# Minibinder variants against a Leptospira SnoaL-like protein

The target is a SnoaL-like domain-containing protein from Leptospira.

Target sequence: MNAQSIRKKVNRLNEMILAGNVIEAFQEFYHPAVVMQENTQNPTVGFEENLAREKDFVAKVKWNLEKVLGTIVDEENNRSIVEWELDYVHKEWGHIKATQASVQTWKDGKIFHERFYYTVK

Starting binder sequence: SVEDMSLEDLEELIGNLERELAEEEADEEEMDATFDPETATPQEKIDYKQEKKARKKVAKKLKRVKRIYEEKKQQEQQQ

The predicted pose of the binder on its target:
């Protein structure tokens, strides 16, 4: 289990997300104590709170485009970066087009910290 | 749920909450030092209230998680 490389785990995570299995991917790859943060907003600490946020997002979006532009993995430091091209309509936020970086820190084979970086206009 | 977490995972969660609380307290202290209710913009007033709410939420969750952790720790030590 912990013998699988971070590269393999990130690739599977991305594949599940692209297939629409976002909640299943979250349950498989995210640490019970995970911290997630968007830009400079206050972080959300904990699995249940972050799962609720993921479920809420998934329920409110319609995708036009969701694409991985690249994946960088630093196995030695247990980190990964996934660059996304996103185009979707959110019920509350309207039409969103963004290039986003997801910076992930892994612990015990699961994402322990994730921060999303994208431009706010 | 938090009630189902292992002791080890609860310890990690407590650590993450403590680090977040320290960051929120530092942000609040910085805002307290510069906030003037007579000259603050409407957005600055909103940000000030939101930071106080955020700190209180983290503090409340940390207290709850610590209580659950101690109860589970005591129960498992009796077995």
């Amino acid at each position: 289990m912990n013998a699988q490389s971070i590269r393999k785990k990130v690739n599977r995570l991305n594949e599940m997300i692209l297939a629409g299995n976002v909640i299943e991917a979250f349950q498989e790859f995210y640490h019970p104590a995970v911290v997630m943060q968007e830009n400079t907003q206050n972080p959300t600490v904990g699995f249940e709170e972050n799962l609720a946020r993921e479920k809420d997002f998934v329920a409110k979006v319609k995708w036009n485009l969701e694409k991985v532009l690249g994946t960088i993995v630093d196995e030695e430091n247990n980190r990964s970066i996934v660059e996304w091209e996103l185009d979707y309509v959110h019920k509350e936020w309207g039409h969103i087009k963004a290039t986003q970086a997801s910076v992930q820190t892994w612990k015990d084979g699961k994402i322990f910290h994730e921060r999303f970086y994208y431009t706010v206009k | 749920s938090v009630e189902d977490m292992s002791l080890e995972d609860l310890e990690e969660l407590i650590g993450n909450l403590e680090r977040e609380l320290a960051e929120e307290e530092a942000d609040e202290e910085e805002m307290d030092a510069t906030f003037d209710p007579e000259t603050a913009t409407p957005q600055e007033k909103i940000d000030y209230k939101q930071e106080k709410k955020a700190r209180k939420k983290v503090a409340k969750k940390l207290k709850r998680v610590k209580r659950i952790y101690e109860e589970k720790k005591q129960q498992e030590q009796q077995q």

All structures and effects on binding described here are computed rather than measured.

## 1. p.Ser1Lys

With p.Ser1Lys, predicted binding comes out weaker than for the starting sequence, which remains the working design. The binder's N-terminal Ser1 only grazes target Glu48. Lysine might seem a natural partner for that acid, but the mutant has no reliably modelled pose, so the loss is unexplained.

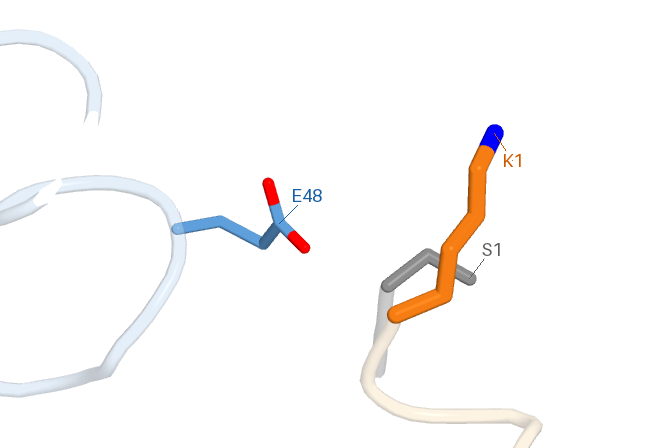
The p.Ser1Lys edit beside target Glu48, with the old side chain in gray, the new one in orange and the target in blue. Here and below, any dashes link polar atoms that lie close in one sampled model; the description keeps to bonds found in a majority of the models.

## 2. p.Asn16Val

For p.Asn16Val, the predicted outcome is a loss of affinity. Asn16, in the binder's first helix, hydrogen-bonds to the backbone of target Ala33 and rests against target Val35. A valine side chain cannot make that bond, which may be why the mutant's placement is uncertain. Asn16 stays.

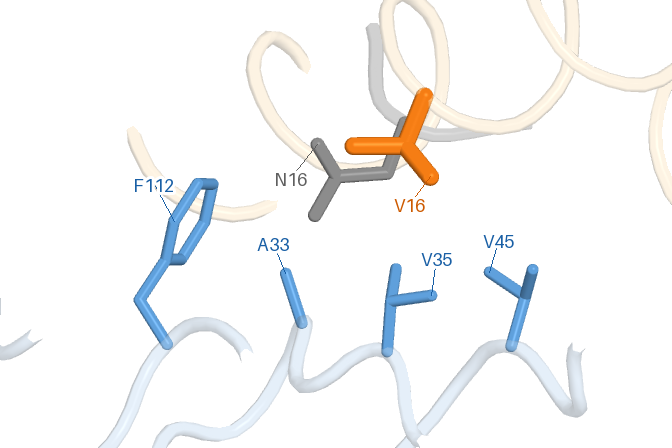
The p.Asn16Val edit with target Ala33, Val35, Val45 and Phe112.

## 3. p.Lys61Asp

After p.Lys61Asp, the binder is expected to lose affinity relative to the working design. From the binder's second helix, Lys61 donates a hydrogen bond to the backbone of target Val45. Aspartate is shorter and lacks the donor group, a plausible cause, although no dependable pose emerges. The edit is dropped.

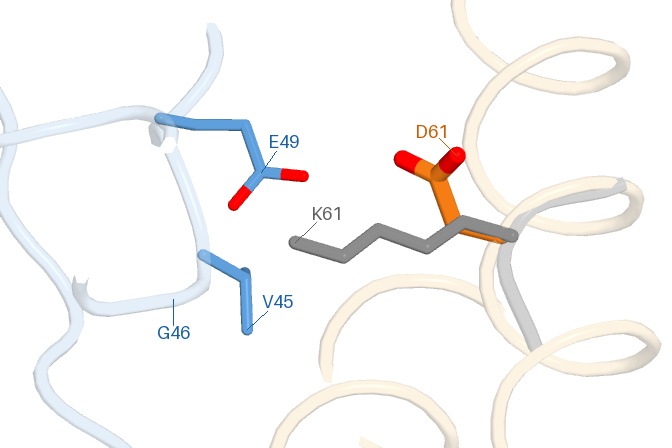
The p.Lys61Asp mutant laid onto the earlier pose, with target Val45, Gly46 and Glu49.

## 4. p.Asp27Arg

Swapping in p.Asp27Arg is predicted to give a stronger binder. Asp27, in the binder's first helix, makes no lasting contact, whereas arginine just reaches target Asn42. The longer reach or the reversed charge may help, though so light a contact is thin evidence. Arg27 joins the working design.

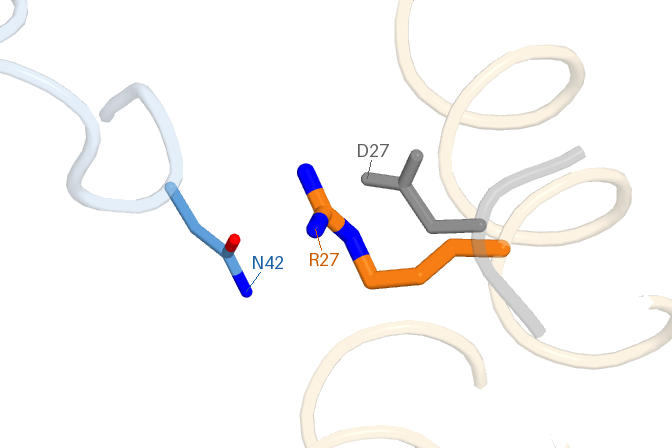
The p.Asp27Arg edit with target Asn42.

## 5. p.Lys61Asp

With p.Lys61Asp, now on the Arg27 background, computed binding is far weaker. Here the binder's Lys61 also lies against target Glu49 and forms a salt bridge with it, while still bonding to the target's Val45 backbone. The mutant cannot be placed with confidence, but aspartate would probably forfeit these contacts and repel Glu49. Lys61 is retained.

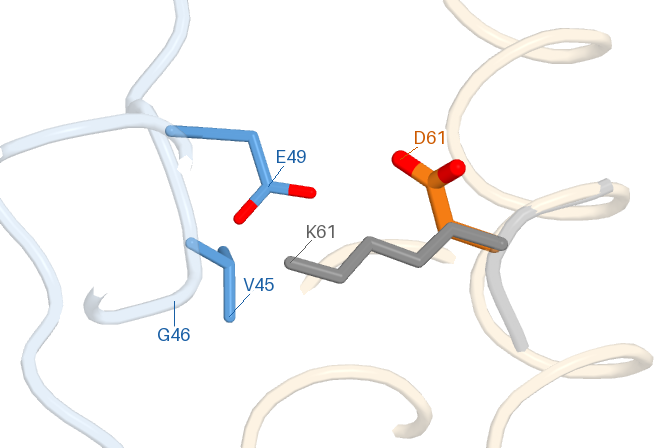
The p.Lys61Asp mutant superposed on the earlier pose, with target Val45, Gly46 and Glu49.

## 6. p.Glu12Asp

For p.Glu12Asp, the prediction is a large gain of affinity. Glu12, in the binder's first helix, forms a salt bridge with target Lys107 and leans on target Phe112. Aspartate keeps both contacts and adds one with target His31, despite lying near the target's like-charged Asp108. The shorter side chain appears to fit this site better, and it is carried forward.

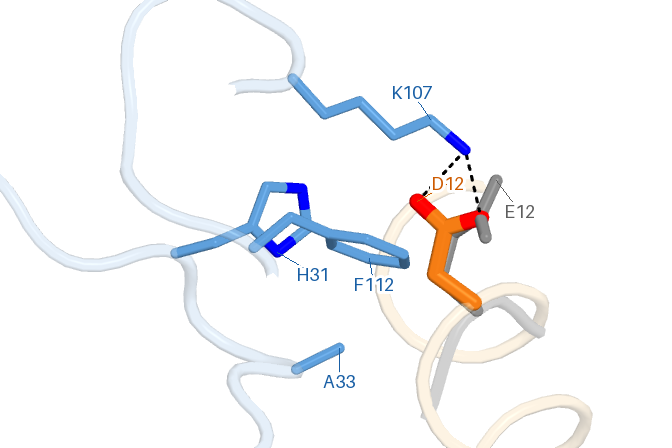
The p.Glu12Asp edit with target His31, Ala33, Lys107 and Phe112.

## 7. p.Leu13Glu

After p.Leu13Glu, the binder shows a large predicted loss in affinity. Leu13, in the binder's first helix, makes a nonpolar contact with target Ala33. Placing a charge there is likely to be costly, although the mutant yields no trustworthy pose to confirm this. Leu13 stays.

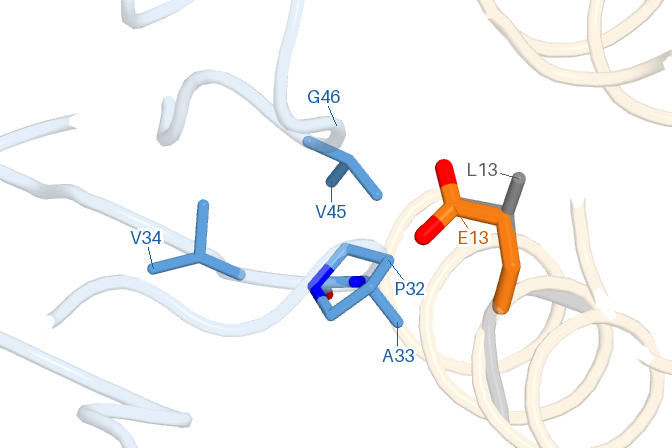
The p.Leu13Glu mutant laid onto the earlier pose, with target Pro32, Ala33, Val34, Val45 and Gly46.

## 8. p.Met5Val/p.Arg27Gln

Swapping in p.Met5Val/p.Arg27Gln leaves predicted binding about the same. Val5, in the binder's opening loop, rests on target Pro32 as methionine does, and Gln27 brushes target Asn42 as arginine does. Elsewhere, binder Val2 gains a backbone hydrogen bond to target Glu48, and binder Lys57 gains a salt bridge with target Glu49, against which binder Lys61 no longer packs. These shifts may offset one another, and neither edit can be judged alone. The working design is unchanged.

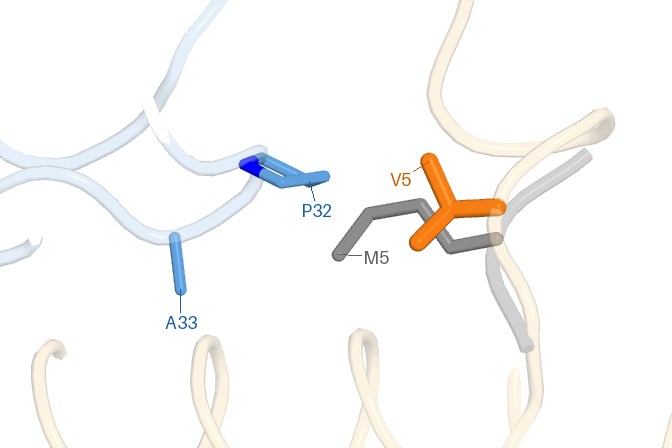
The p.Met5Val edit with target Pro32 and Ala33.

## 9. p.Leu13Tyr

With p.Leu13Tyr, modelled binding comes out far weaker. Tyrosine keeps leucine's contact with target Ala33, spreads onto target Val45 and Gly46, and hydrogen-bonds to target Glu49. Meanwhile, binder Lys61 loses its packing against Glu49. The bulky ring may crowd this site, showing that added contacts need not improve a design. The edit is discarded.

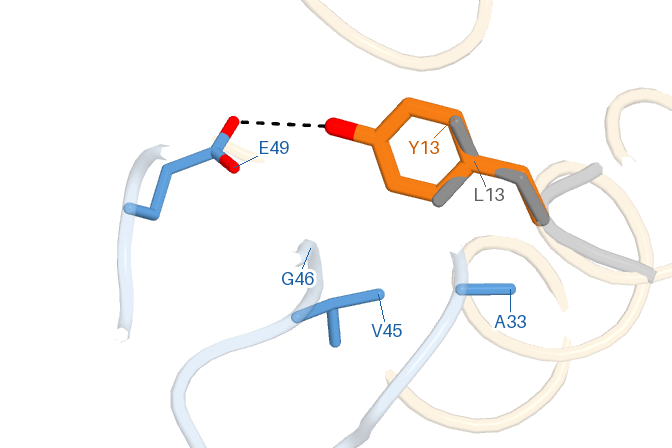
The p.Leu13Tyr edit with target Ala33, Val45, Gly46 and Glu49.

## 10. p.Glu20Ala/p.Glu24Ser

For p.Glu20Ala/p.Glu24Ser, the predicted outcome is a gain of affinity. In the binder's first helix, Glu20 lies against target Pro43 and Val45, which alanine only skims. Binder Glu24 hydrogen-bonds to target Asn42, whereas serine has no persistent partner. Lost contacts do not explain a gain, but removing negative charge beside this uncharged target loop may lower the cost of shedding water. Both edits are kept, and neither can be credited alone.

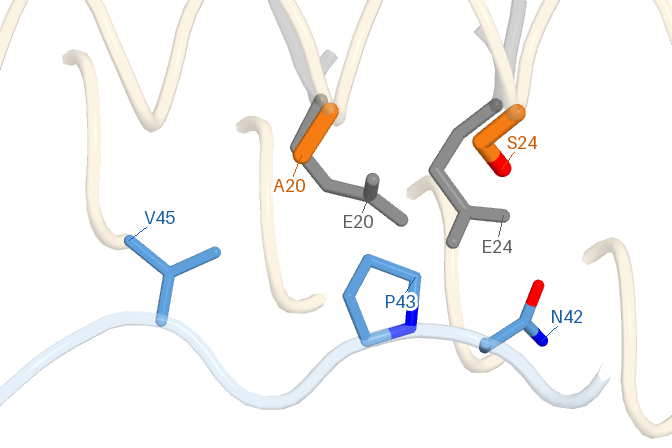
The p.Glu20Ala/p.Glu24Ser edits with target Asn42, Pro43 and Val45.

## 11. p.Asp12Glu

After p.Asp12Glu, affinity is expected to fall below that of the working design. Glutamate preserves the salt bridge with target Lys107 and the contact with target Phe112, but gives up target His31. Since the charge is unchanged, the extra length is the likely problem. Asp12 stays.

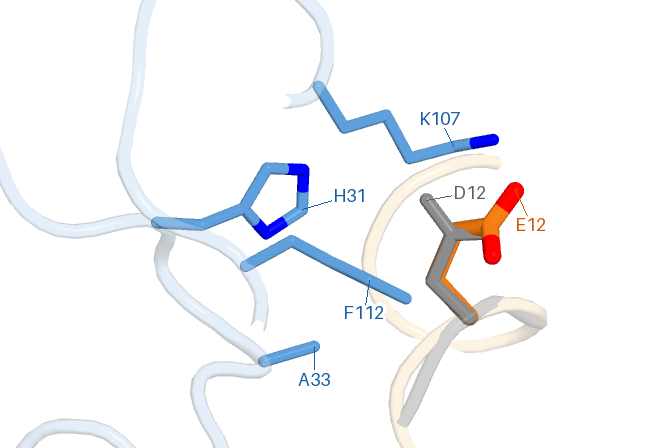
The p.Asp12Glu edit with target His31, Ala33, Lys107 and Phe112.

## 12. p.Asp12Ala

Swapping in p.Asp12Ala is predicted to leave a roughly equally good binder. Alanine retains target Phe112 but loses target His31 and the Lys107 salt bridge, and binder Asp9 comes away from target Pro32. The edit also removes a like charge near target Asp108, which may compensate. Small size thus seems to matter more here than the salt bridge. The working design keeps Asp12.

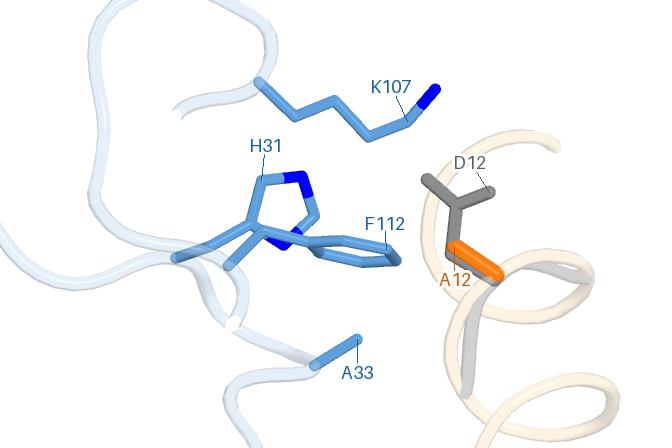
The p.Asp12Ala edit with target His31, Ala33, Lys107 and Phe112.

## 13. p.Lys61Tyr

With p.Lys61Tyr, predicted binding is far weaker. Tyrosine leans on target Val45 but reproduces neither lysine's hydrogen bond to that backbone nor its salt bridge with target Glu49. The binder shifts, so that its Met5 moves from target Pro32 to Ala33 and Phe112, and its Asp9 from target Pro32 to Lys107. This suggests that Lys61 anchors the pose, and it is retained.

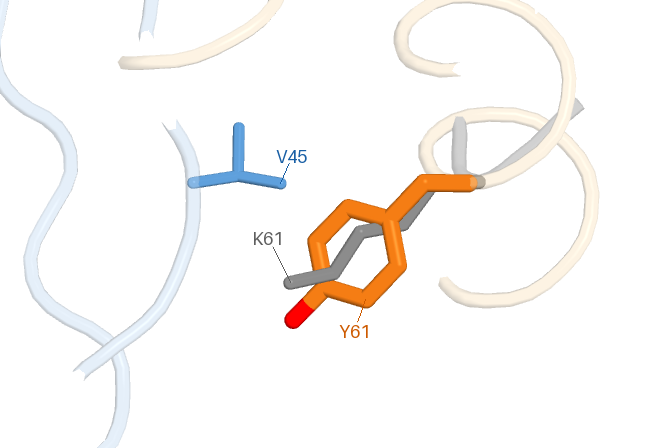
The p.Lys61Tyr edit with target Val45, the old binder laid onto the new pose.

## 14. p.Asp12Ile

For p.Asp12Ile, the computed outcome is a loss of affinity. Isoleucine presses against target Ala33, Lys107 and Phe112, without aspartate's salt bridge or His31 contact. Binder Asp9 also leaves target Pro32, and binder Glu8 no longer lies near target Asp108. Because alanine is tolerated at position 12, branched bulk is a likelier cause than lost charge. The edit is dropped.

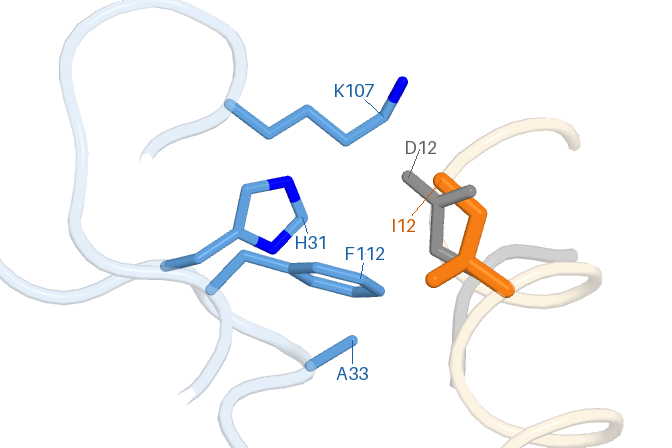
The p.Asp12Ile edit with target His31, Ala33, Lys107 and Phe112.

## 15. p.Leu13Glu

After p.Leu13Glu, now alongside Ala20 and Ser24, the binder shows a predicted loss in affinity. Like leucine, glutamate rests on target Ala33, but it brings a negative charge close to target Glu49. Repulsion probably adds to the cost of replacing a nonpolar side chain. Leu13 remains.

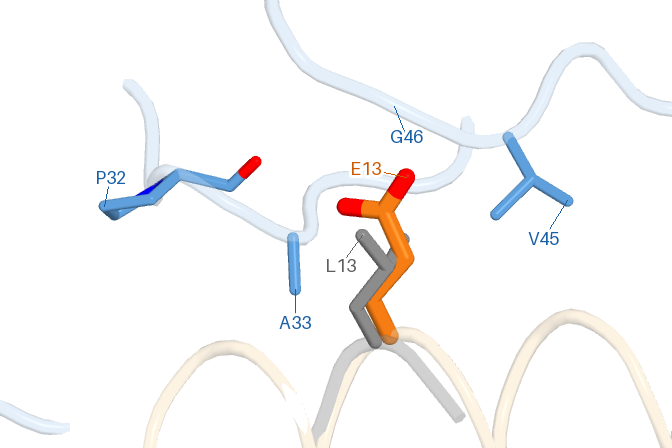
The p.Leu13Glu edit with target Pro32, Ala33, Val45 and Gly46.

## 16. p.Val2Lys/p.Ala20Gly

Swapping in p.Val2Lys/p.Ala20Gly is expected to give a weaker binder. In the binder's opening loop, Lys2 trades valine's glancing contact with target Glu48 for a salt bridge with target Glu49. Binder Gly20 loses alanine's light touch on target Pro43 and Val45. Glycine may also loosen the helix, but the two edits' effects cannot be separated. Neither is kept.

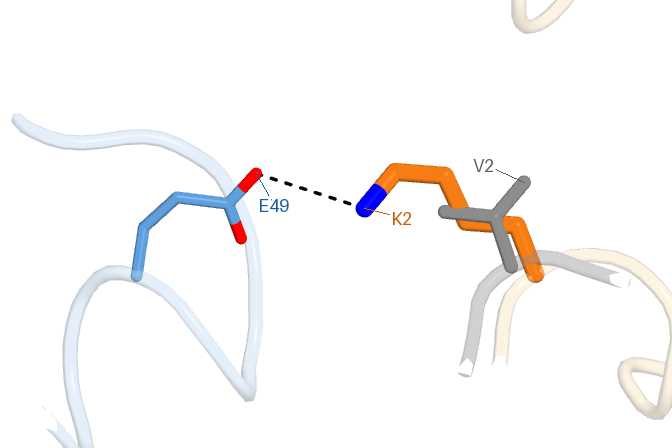
The p.Val2Lys edit with target Glu49.

## 17. p.Arg27Tyr

With p.Arg27Tyr, modelled binding comes out far weaker. In the working design, binder Arg27 now hydrogen-bonds to target Asn42. The mutant adopts a different pose, in which tyrosine merely grazes target Thr40. A rigid ring may be unable to follow this loop as a flexible polar side chain can. Arg27 stays.

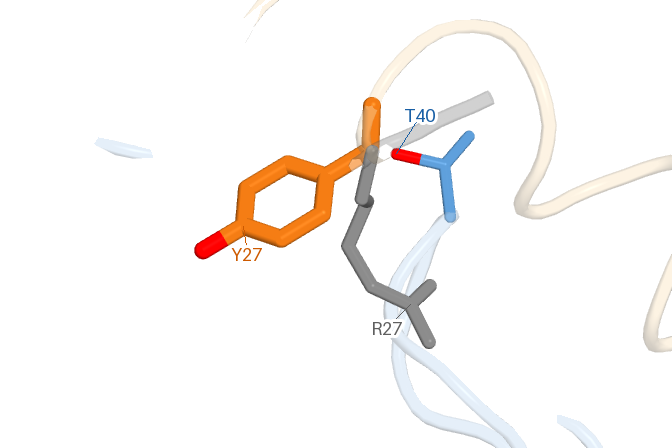
The p.Arg27Tyr edit with target Thr40, the old binder laid onto the new pose.

## The final design and the target's preferences

The best design is mutant 10, which carries p.Glu12Asp/p.Glu20Ala/p.Glu24Ser/p.Asp27Arg and is predicted to bind far more strongly than the starting binder.

Final binder sequence: SVEDMSLEDLEDLIGNLERALAESEAREEEMDATFDPETATPQEKIDYKQEKKARKKVAKKLKRVKRIYEEKKQQEQQQ

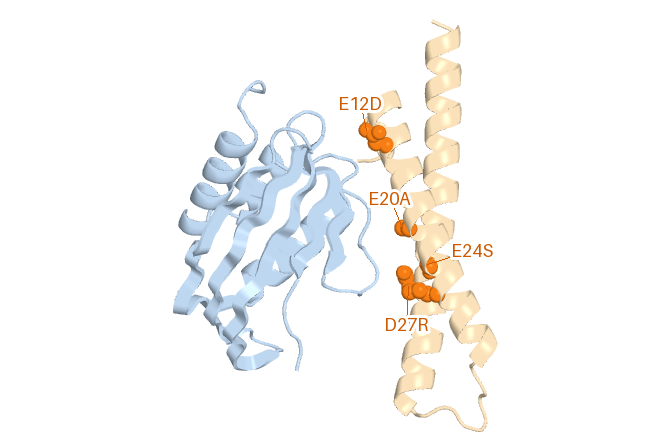
The whole final complex, with the target in pale blue, the binder in pale orange and the side chains that differ from the start as orange spheres.

The predictions favor an interface carried by the binder's first helix and by Lys61 on its second. At position 61 they favor a long, positive hydrogen-bond donor that reaches both the target's Val45 backbone and Glu49. Position 12 suits a small residue, aspartate or alanine, against target Phe112. Position 13 suits nonpolar leucine on target Ala33, and position 16 an asparagine that bonds to the same residue's backbone.

Along the target's Asn42 to Val45 loop, the predictions favor the binder's Ala20 and Ser24, as a pair, over two glutamates. They also favor a flexible polar residue at position 27, either arginine or possibly glutamine, which is tested only with Val5. Binder Met5 and Asp9 on target Pro32, and binder Leu17 on target Val45, add further modelled contacts, though none is tested alone.

The predictions argue against glutamate or isoleucine at binder position 12, an acid or tyrosine at 13, 27 or 61, valine at 16, lysine at 1, and the combination of Lys2 with Gly20.